Mutations in an antibody Fv designed against SecB

The target, protein-export protein SecB from Rhodospirillales: MPSLGGGPTTPEPVLPPLVLSTQYVRDLSFRVPGAPGVYAMQPLQPHVTVQLDVQARQAQENHPVFEVALLIKCSATTHRPAEGQEPPQTAFLLELAYCGIFTLQNVMQAAVEPLLLAECPRLLFPFARSVLADITREAGFPPVMLQPIDFVAMLQTRKLAQGTTAPAPDSQPEQDTGAAAPS

The starting Fv: VH: EVQLLESGGGLVQPGGSLRLSCAASGFTFDDYAMSWVRQAPGKGLEWVSSISEDGSSTYYADSVKGRFTISRDNSKNTLYLQMNSLRAEDTAVYYCARKDGGIIYDKKDEPVWGQGTTVTVSS VL: QAVLTQPASLSASPGASASLTCTLRSGISLGYISFYWYQQKPGSPPQYLLRYTADIFKQQGSGVPSRFSGSKDASANAGILLISGLQSEDEADYYCMIFNNGRWVFGGGTKLTVL

The two are predicted to dock like this:
Amino acid sequence: MPSLGGGPTTPEPVLPPLVLSTQYVRDLSFRVPGAPGVYAMQPLQPHVTVQLDVQARQAQENHPVFEVALLIKCSATTHRPAEGQEPPQTAFLLELAYCGIFTLQNVMQAAVEPLLLAECPRLLFPFARSVLADITREAGFPPVMLQPIDFVAMLQTRKLAQGTTAPAPDSQPEQDTGAAAPS
Amino acid sequence: EVQLLESGGGLVQPGGSLRLSCAASGFTFDDYAMSWVRQAPGKGLEWVSSISEDGSSTYYADSVKGRFTISRDNSKNTLYLQMNSLRAEDTAVYYCARKDGGIIYDKKDEPVWGQGTTVTVSS
Amino acid sequence: QAVLTQPASLSASPGASASLTCTLRSGISLGYISFYWYQQKPGSPPQYLLRYTADIFKQQGSGVPSRFSGSKDASANAGILLISGLQSEDEADYYCMIFNNGRWVFGGGTKLTVL
Repeated sequence: MPSLGGGPTTPEPVLPPLVLSTQYVRDLSFRVPGAPGVYAMQPLQPHVTVQLDVQARQAQENHPVFEVALLIKCSATTHRPAEGQEPPQTAFLLELAYCGIFTLQNVMQAAVEPLLLAECPRLLFPFARSVLADITREAGFPPVMLQPIDFVAMLQTRKLAQGTTAPAPDSQPEQDTGAAAPS
Repeated sequence: EVQLLESGGGLVQPGGSLRLSCAASGFTFDDYAMSWVRQAPGKGLEWVSSISEDGSSTYYADSVKGRFTISRDNSKNTLYLQMNSLRAEDTAVYYCARKDGGIIYDKKDEPVWGQGTTVTVSS
Repeated sequence: QAVLTQPASLSASPGASASLTCTLRSGISLGYISFYWYQQKPGSPPQYLLRYTADIFKQQGSGVPSRFSGSKDASANAGILLISGLQSEDEADYYCMIFNNGRWVFGGGTKLTVL
């Protein structure tokens, strides 16, 4: 069917607000200090504690290009600490920094923080979760399987802690004396 | 707390050499690029040299290229500036400076400068 | 031609505002350039005040009063340091700085006098 008039003018392409160009393991550390004895546990099901943090940093000077890192620390012990029990022994220690390089395009100021500190880690999380499960499985333990994380909620919690403006009189310095840099 | 402490300044004749040191503490030194900045008496700030976090990249102002060498020893948390073939115009206070890491929304990730060490080049 | 140009001096009254400019050489795009600002009083090292890049990077230096703020003026191809509610202790030299191809580039500095 031939065109019945001129086609519409082609609109300018809308650039995606967030472009992921590469992702990688920046750091991975895994240790089993109690080997070989810890593998005699019955059942072999250590108690695992997970700490997770997000960091974004500029990856290229003068450009809106950032490295966003999921920072995960897993500590596994033979049992949960409890009153009257022997202190638990370390089964394994895992530290992972899983990263992506992201470019922001035509992004409003209000969107920058939630993109970098919530959306970017959300995109990286499935891959970091897989690395963690694979490493713990290969090490002879039940794989550590992280539950989904609400990175928006995590960001809001961090913002409330950072939003505290004055140092508490009894736990922090009072007020500083002016510009801190370069000092 | 984050500190940068310069040393090695002094009086030297033209053509002479000095080695400046900058001891760093209170932060992970090898996570940060480092720089030297100088200020001649009554003049503005002039960048001298920079070195990347692992020491693999070095940069020099044209006025010092070929005469000055920046280096770092990350095991000792120390930055160095070897200054050779010194000239009267190299007379200045020399500051050790840490670049920020570019970390978003981290108030602790800011530029840091030392107190300076004075280099005087005169006959 | 200097990469960064600052006026040599500026005067303003206590309680007023001062707007200090740091102009890029023509041919260098304002873009996502980060402007760093330093204050220096006689006999002292420079003190970091703030960084302003664009809305994605701004940082107030530790202990720097909120009356110090950064911005950009696209029509002037310049970074701006705004000091509102001027106080006598704000009398100082002010330097801007940018990174350019792995190098630090300083402006010539502005002497601010509070009359």

The site spanned a SecB strand (Gln55 to Gln58), the following loop (Glu61 to Pro64), Phe66, and a helical face bearing Gln109, Val112, Glu113 and Leu117. Antibody residues carry the prefix H: or L: for the heavy or light chain, SecB residues have none, and numbering is sequential along each chain. All structures and binding outcomes were computed, not measured. Each mutant was built on and compared with the reference, the best design up to that point.

1. L:I33D and L:F99N changed two residues facing the SecB loop. L:Ile33 had rested on Asn62, while L:Phe99 had lain against Glu61 with a backbone hydrogen bond to Asn62. Predicted binding was sharply reduced. No reliable complex emerged, but lost nonpolar contact or a new negative charge near Glu61 may have been responsible.

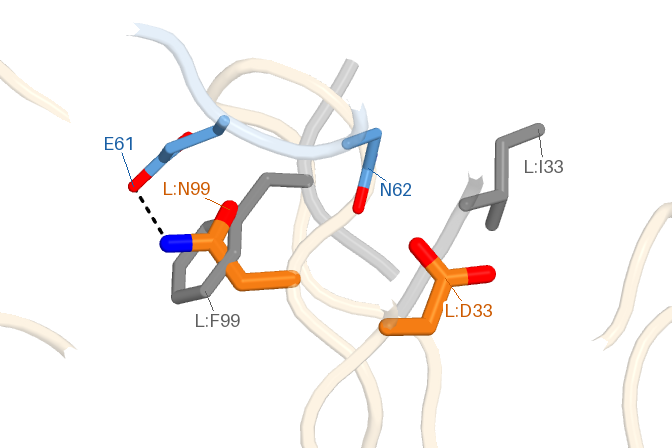
L:I33D and L:F99N near Glu61 and Asn62, with old side chains gray, new ones orange and SecB residues blue. The close-ups each come from a single predicted structure, whose polar contacts are dashed; the text goes by what most predictions agree on, which may be fewer bonds.

2. L:I56Y replaced a CDR-L2 residue touching Val112, and L:F99H replaced the ring beside Glu61. The mutant ranked higher and became the reference. In a shifted pose, L:Tyr56 reached both Gln109 and Val112, while L:His99 preserved the phenylalanine's contacts. Broader coverage of the helix may have helped, though neither mutation was tested alone.

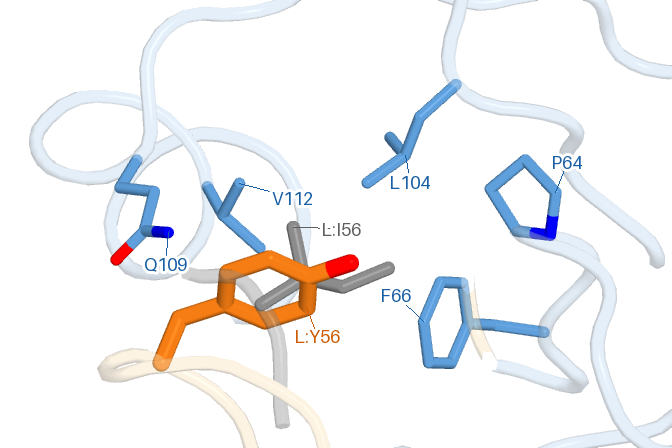
L:I56Y with Pro64, Phe66, Gln109 and Val112.

3. H:G101Y enlarged a glycine that grazed Arg57, and L:Y32P removed a CDR-L1 ring lying across Asn62, His63 and Pro64. The predicted effect was strongly negative. The Fv could not be placed with confidence. Lost loop contact, a backbone distorted by proline or crowding near Arg57 could each have contributed.

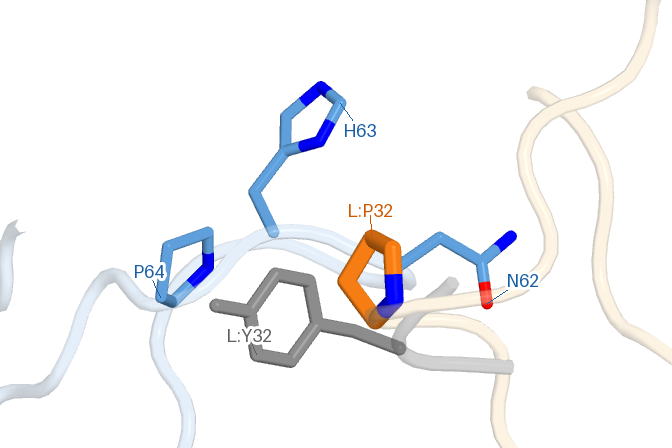
L:Y32P beside Asn62, His63 and Pro64.

4. H:Y105T and L:Y32K exchanged two tyrosines, the first contacting Glu113 and Leu117, the second the SecB loop. This mutant ranked far lower and gave no trustworthy pose. A flexible, charged lysine was plausibly a poor substitute for the ring on the loop, although the pairing left the cause open.

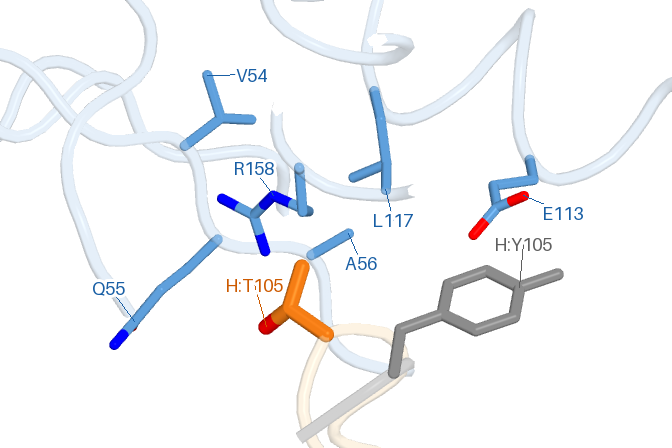
H:Y105T among Gln55, Ala56, Glu113, Leu117 and Arg158.

5. In CDR-H3, H:I103D altered the residue against Gln55, and H:Y105I the one against Glu113 and Leu117. Predicted binding was essentially unchanged, so the reference stayed. H:Asp103 only skimmed the strand, while H:Ile105 met Leu117 and Arg158. An aromatic ring seemed dispensable at H:105, though opposing effects could have cancelled.

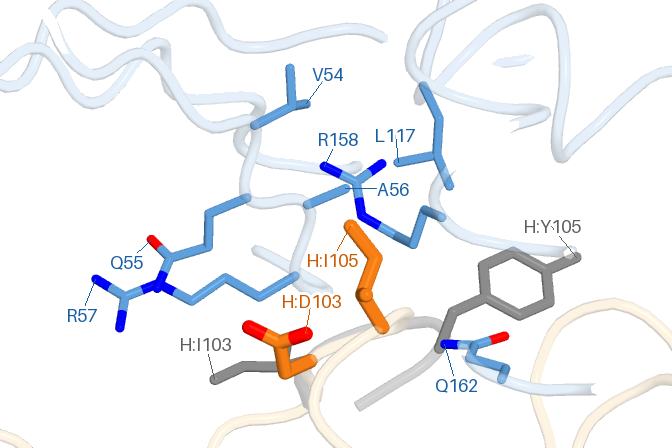
H:I103D and H:Y105I with Gln55, Ala56, Arg57, Leu117 and Arg158.

6. H:I104W was combined with L:Y32R. H:Ile104 had paired its backbone with Ala56 and nestled against Ala56 and Leu116, while L:Tyr32 had covered the loop. The mutant was predicted to bind much more weakly. No dependable structure showed why, but tryptophan may have been too bulky, or arginine unsuited to the loop.

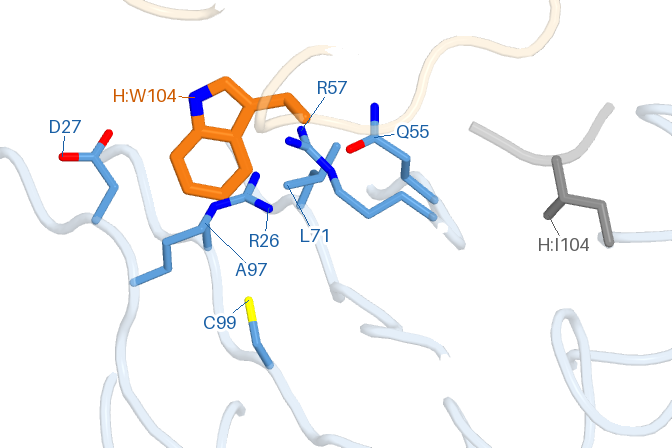
H:I104W laid onto the reference pose, near Arg26, Gln55, Arg57 and Leu71.

7. L:Y32R again replaced the tyrosine on the loop, this time with L:F57Y, which added a hydroxyl to the ring touching Gln58. Predicted binding was greatly reduced, with no convincing pose. Losing L:Tyr32 was the likeliest cause, since it had now accompanied large drops with four different partners.

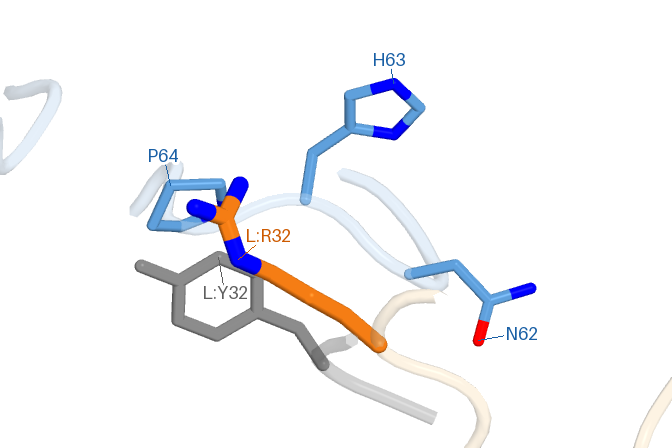
L:Y32R beside Asn62, His63 and Pro64.

8. H:I103W changed the isoleucine on Gln55, and H:K107V a lysine that only brushed Gln162. Together they were expected to enhance affinity, and both entered the reference. H:Trp103 spread over Gln55, Ala56 and Arg57, whereas H:Val107 made no lasting contact. As the pose moved, H:Tyr105 gained a hydrogen bond to Glu113 and L:Tyr32 reached Phe66, while CDR-L2 gave up some contacts with Gln109. The broad indole lying along the strand offered a plausible explanation, though the valine could also have mattered.

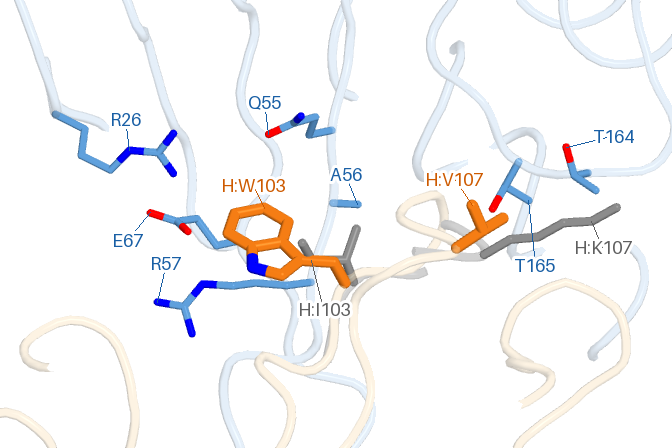
H:I103W and H:K107V with Arg26, Gln55, Ala56, Arg57 and Glu67.

9. L:Y32L and L:I33T changed neighbours in CDR-L1. L:Tyr32 by now touched Asn62, His63, Pro64 and Phe66 and made a backbone hydrogen bond with Gln58, and L:Ile33 still met Asn62. The mutant ranked much lower. In an altered pose, leucine kept the loop contacts but lost Phe66 and the hydrogen bond, and threonine scarcely reached Asn62. Merely covering the loop was apparently not enough.

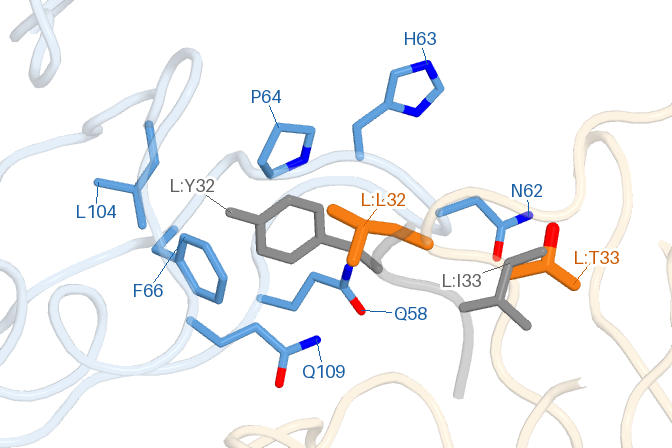
L:Y32L and L:I33T with Gln58, Asn62, His63, Pro64 and Phe66.

10. H:Y105T returned, now with L:T53N. H:Tyr105 had hydrogen-bonded to Glu113 and leaned on Leu117 and Arg158, while L:Thr53 had no consistent partner. Predicted binding was improved, making this the new reference. The pose adjusted, and H:Thr105 retained Leu117 and Arg158, added Gln55 and hydrogen-bonded to the Ala56 backbone. L:Asn53 just grazed Gln58. The short hydroxyl side chain may have tied CDR-H3 more closely to the strand, and in hindsight L:Y32K looked the likelier problem in mutant 4.

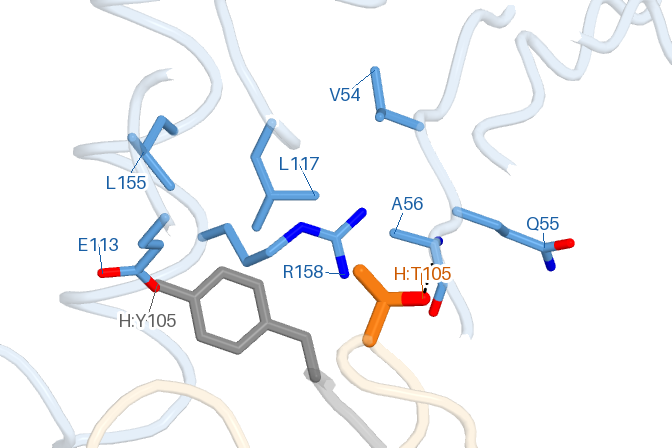
H:Y105T with Gln55, Ala56, Glu113, Leu117 and Arg158.

11. L:Y52N and L:F57H replaced two CDR-L2 aromatics. L:Tyr52 had no persistent contact with SecB, and L:Phe57 lay against Gln58. The predicted effect was large and negative. Neither new residue held onto the target, and the hydrogen bonds from L:Tyr32 to Gln58 and L:Tyr56 to Gln109 disappeared. The original rings may have helped position their neighbours.

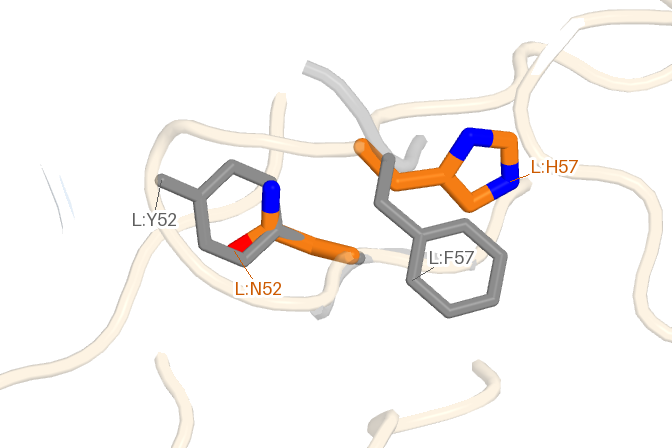
L:Y52N and L:F57H, with the reference Fv laid onto the mutant's pose.

12. L:Y56K was paired with L:F57H at the Gln58 contact. L:Tyr56 had hydrogen-bonded to Gln109 and rested on Val112 and Glu113. Much weaker binding was predicted. L:Lys56 formed a salt bridge with Glu113 but sat near Lys159, L:His57 moved to Phe66, and L:Tyr32 lost its bond to Gln58. Charge repulsion and lost contacts probably outweighed the salt bridge, though L:F57H, shared with mutant 11, might have sufficed.

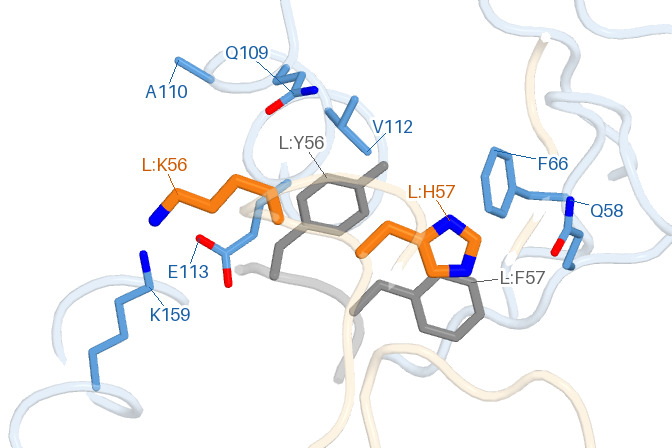
L:Y56K and L:F57H with Gln58, Phe66, Gln109, Val112, Glu113 and Lys159.

13. H:G101R and L:G31K put positive side chains on glycines that lightly touched Arg57 and Gln109, respectively. The mutant ranked about level with the reference and was not kept. L:Lys31 hydrogen-bonded to the Val107 backbone, but H:Arg101 approached the similarly charged Arg57, and L:Tyr56 lost its bond to Gln109. Gains and losses may have balanced.

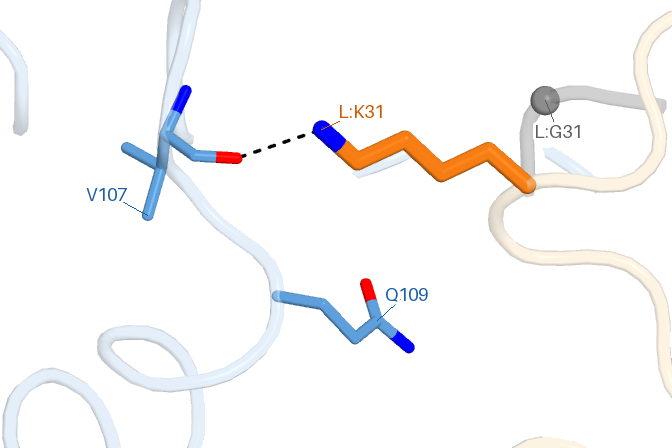
L:G31K near Val107 and Gln109.

14. H:G102N changed a glycine whose backbone paired with Gln58, and L:Y32S shortened the residue spanning Gln58, the loop and Phe66. The pair was expected to reduce affinity. H:Asn102 preserved the backbone pairing, but L:Ser32 touched only Asn62, suggesting that the missing ring was again costly. The contacts did not clearly explain why this drop was milder than in other L:Tyr32 mutants.

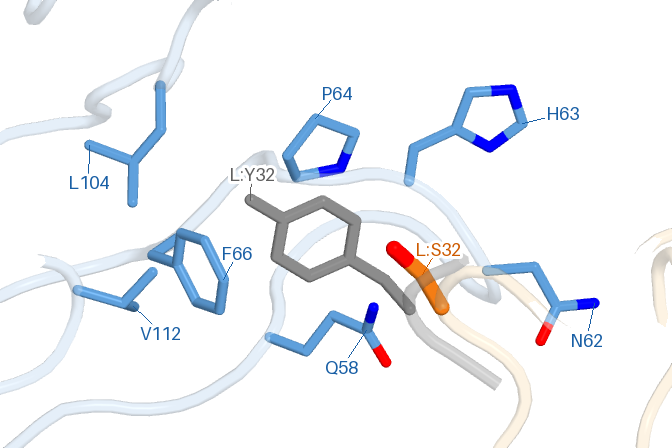
L:Y32S with Gln58, Asn62, His63, Pro64 and Phe66.

Mutant 10 was the best overall. Carrying H:I103W, H:Y105T, H:K107V, L:T53N, L:I56Y and L:F99H, it ranked far higher than the start and had a confidently predicted interface.

Its sequence: VH: EVQLLESGGGLVQPGGSLRLSCAASGFTFDDYAMSWVRQAPGKGLEWVSSISEDGSSTYYADSVKGRFTISRDNSKNTLYLQMNSLRAEDTAVYYCARKDGGWITDVKDEPVWGQGTTVTVSS VL: QAVLTQPASLSASPGASASLTCTLRSGISLGYISFYWYQQKPGSPPQYLLRYNADYFKQQGSGVPSRFSGSKDASANAGILLISGLQSEDEADYYCMIHNNGRWVFGGGTKLTVL

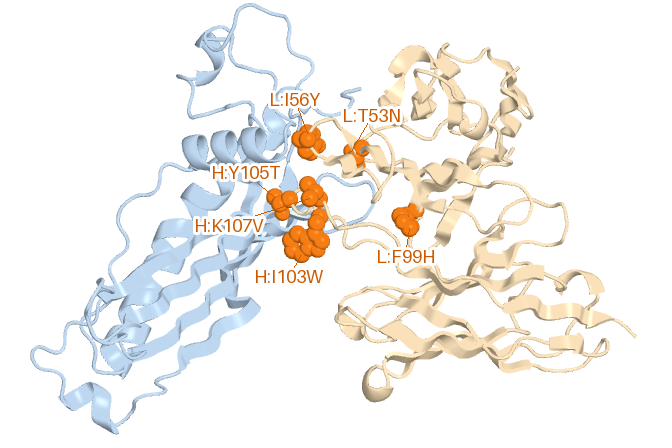
The final complex, with SecB pale blue, the Fv pale orange and side chains differing from the start as orange spheres.

Along the SecB strand, the predictions favored backbone pairing through H:Gly102 and H:Ile104, a broad aromatic at H:103 and a small hydroxyl side chain at H:105. At the loop, they favored tyrosine at L:32, isoleucine at L:33 and a ring at L:99, with H:Lys99 forming a salt bridge to Glu61. In CDR-L2, they preferred tyrosine at L:56 against the helix and phenylalanine at L:57 against Gln58. Because mutations came in pairs, these individual preferences remain inferences. The predictions argued most consistently against replacing L:Tyr32, and more tentatively against removing the CDR-L2 aromatics, making L:33 polar or enlarging H:104.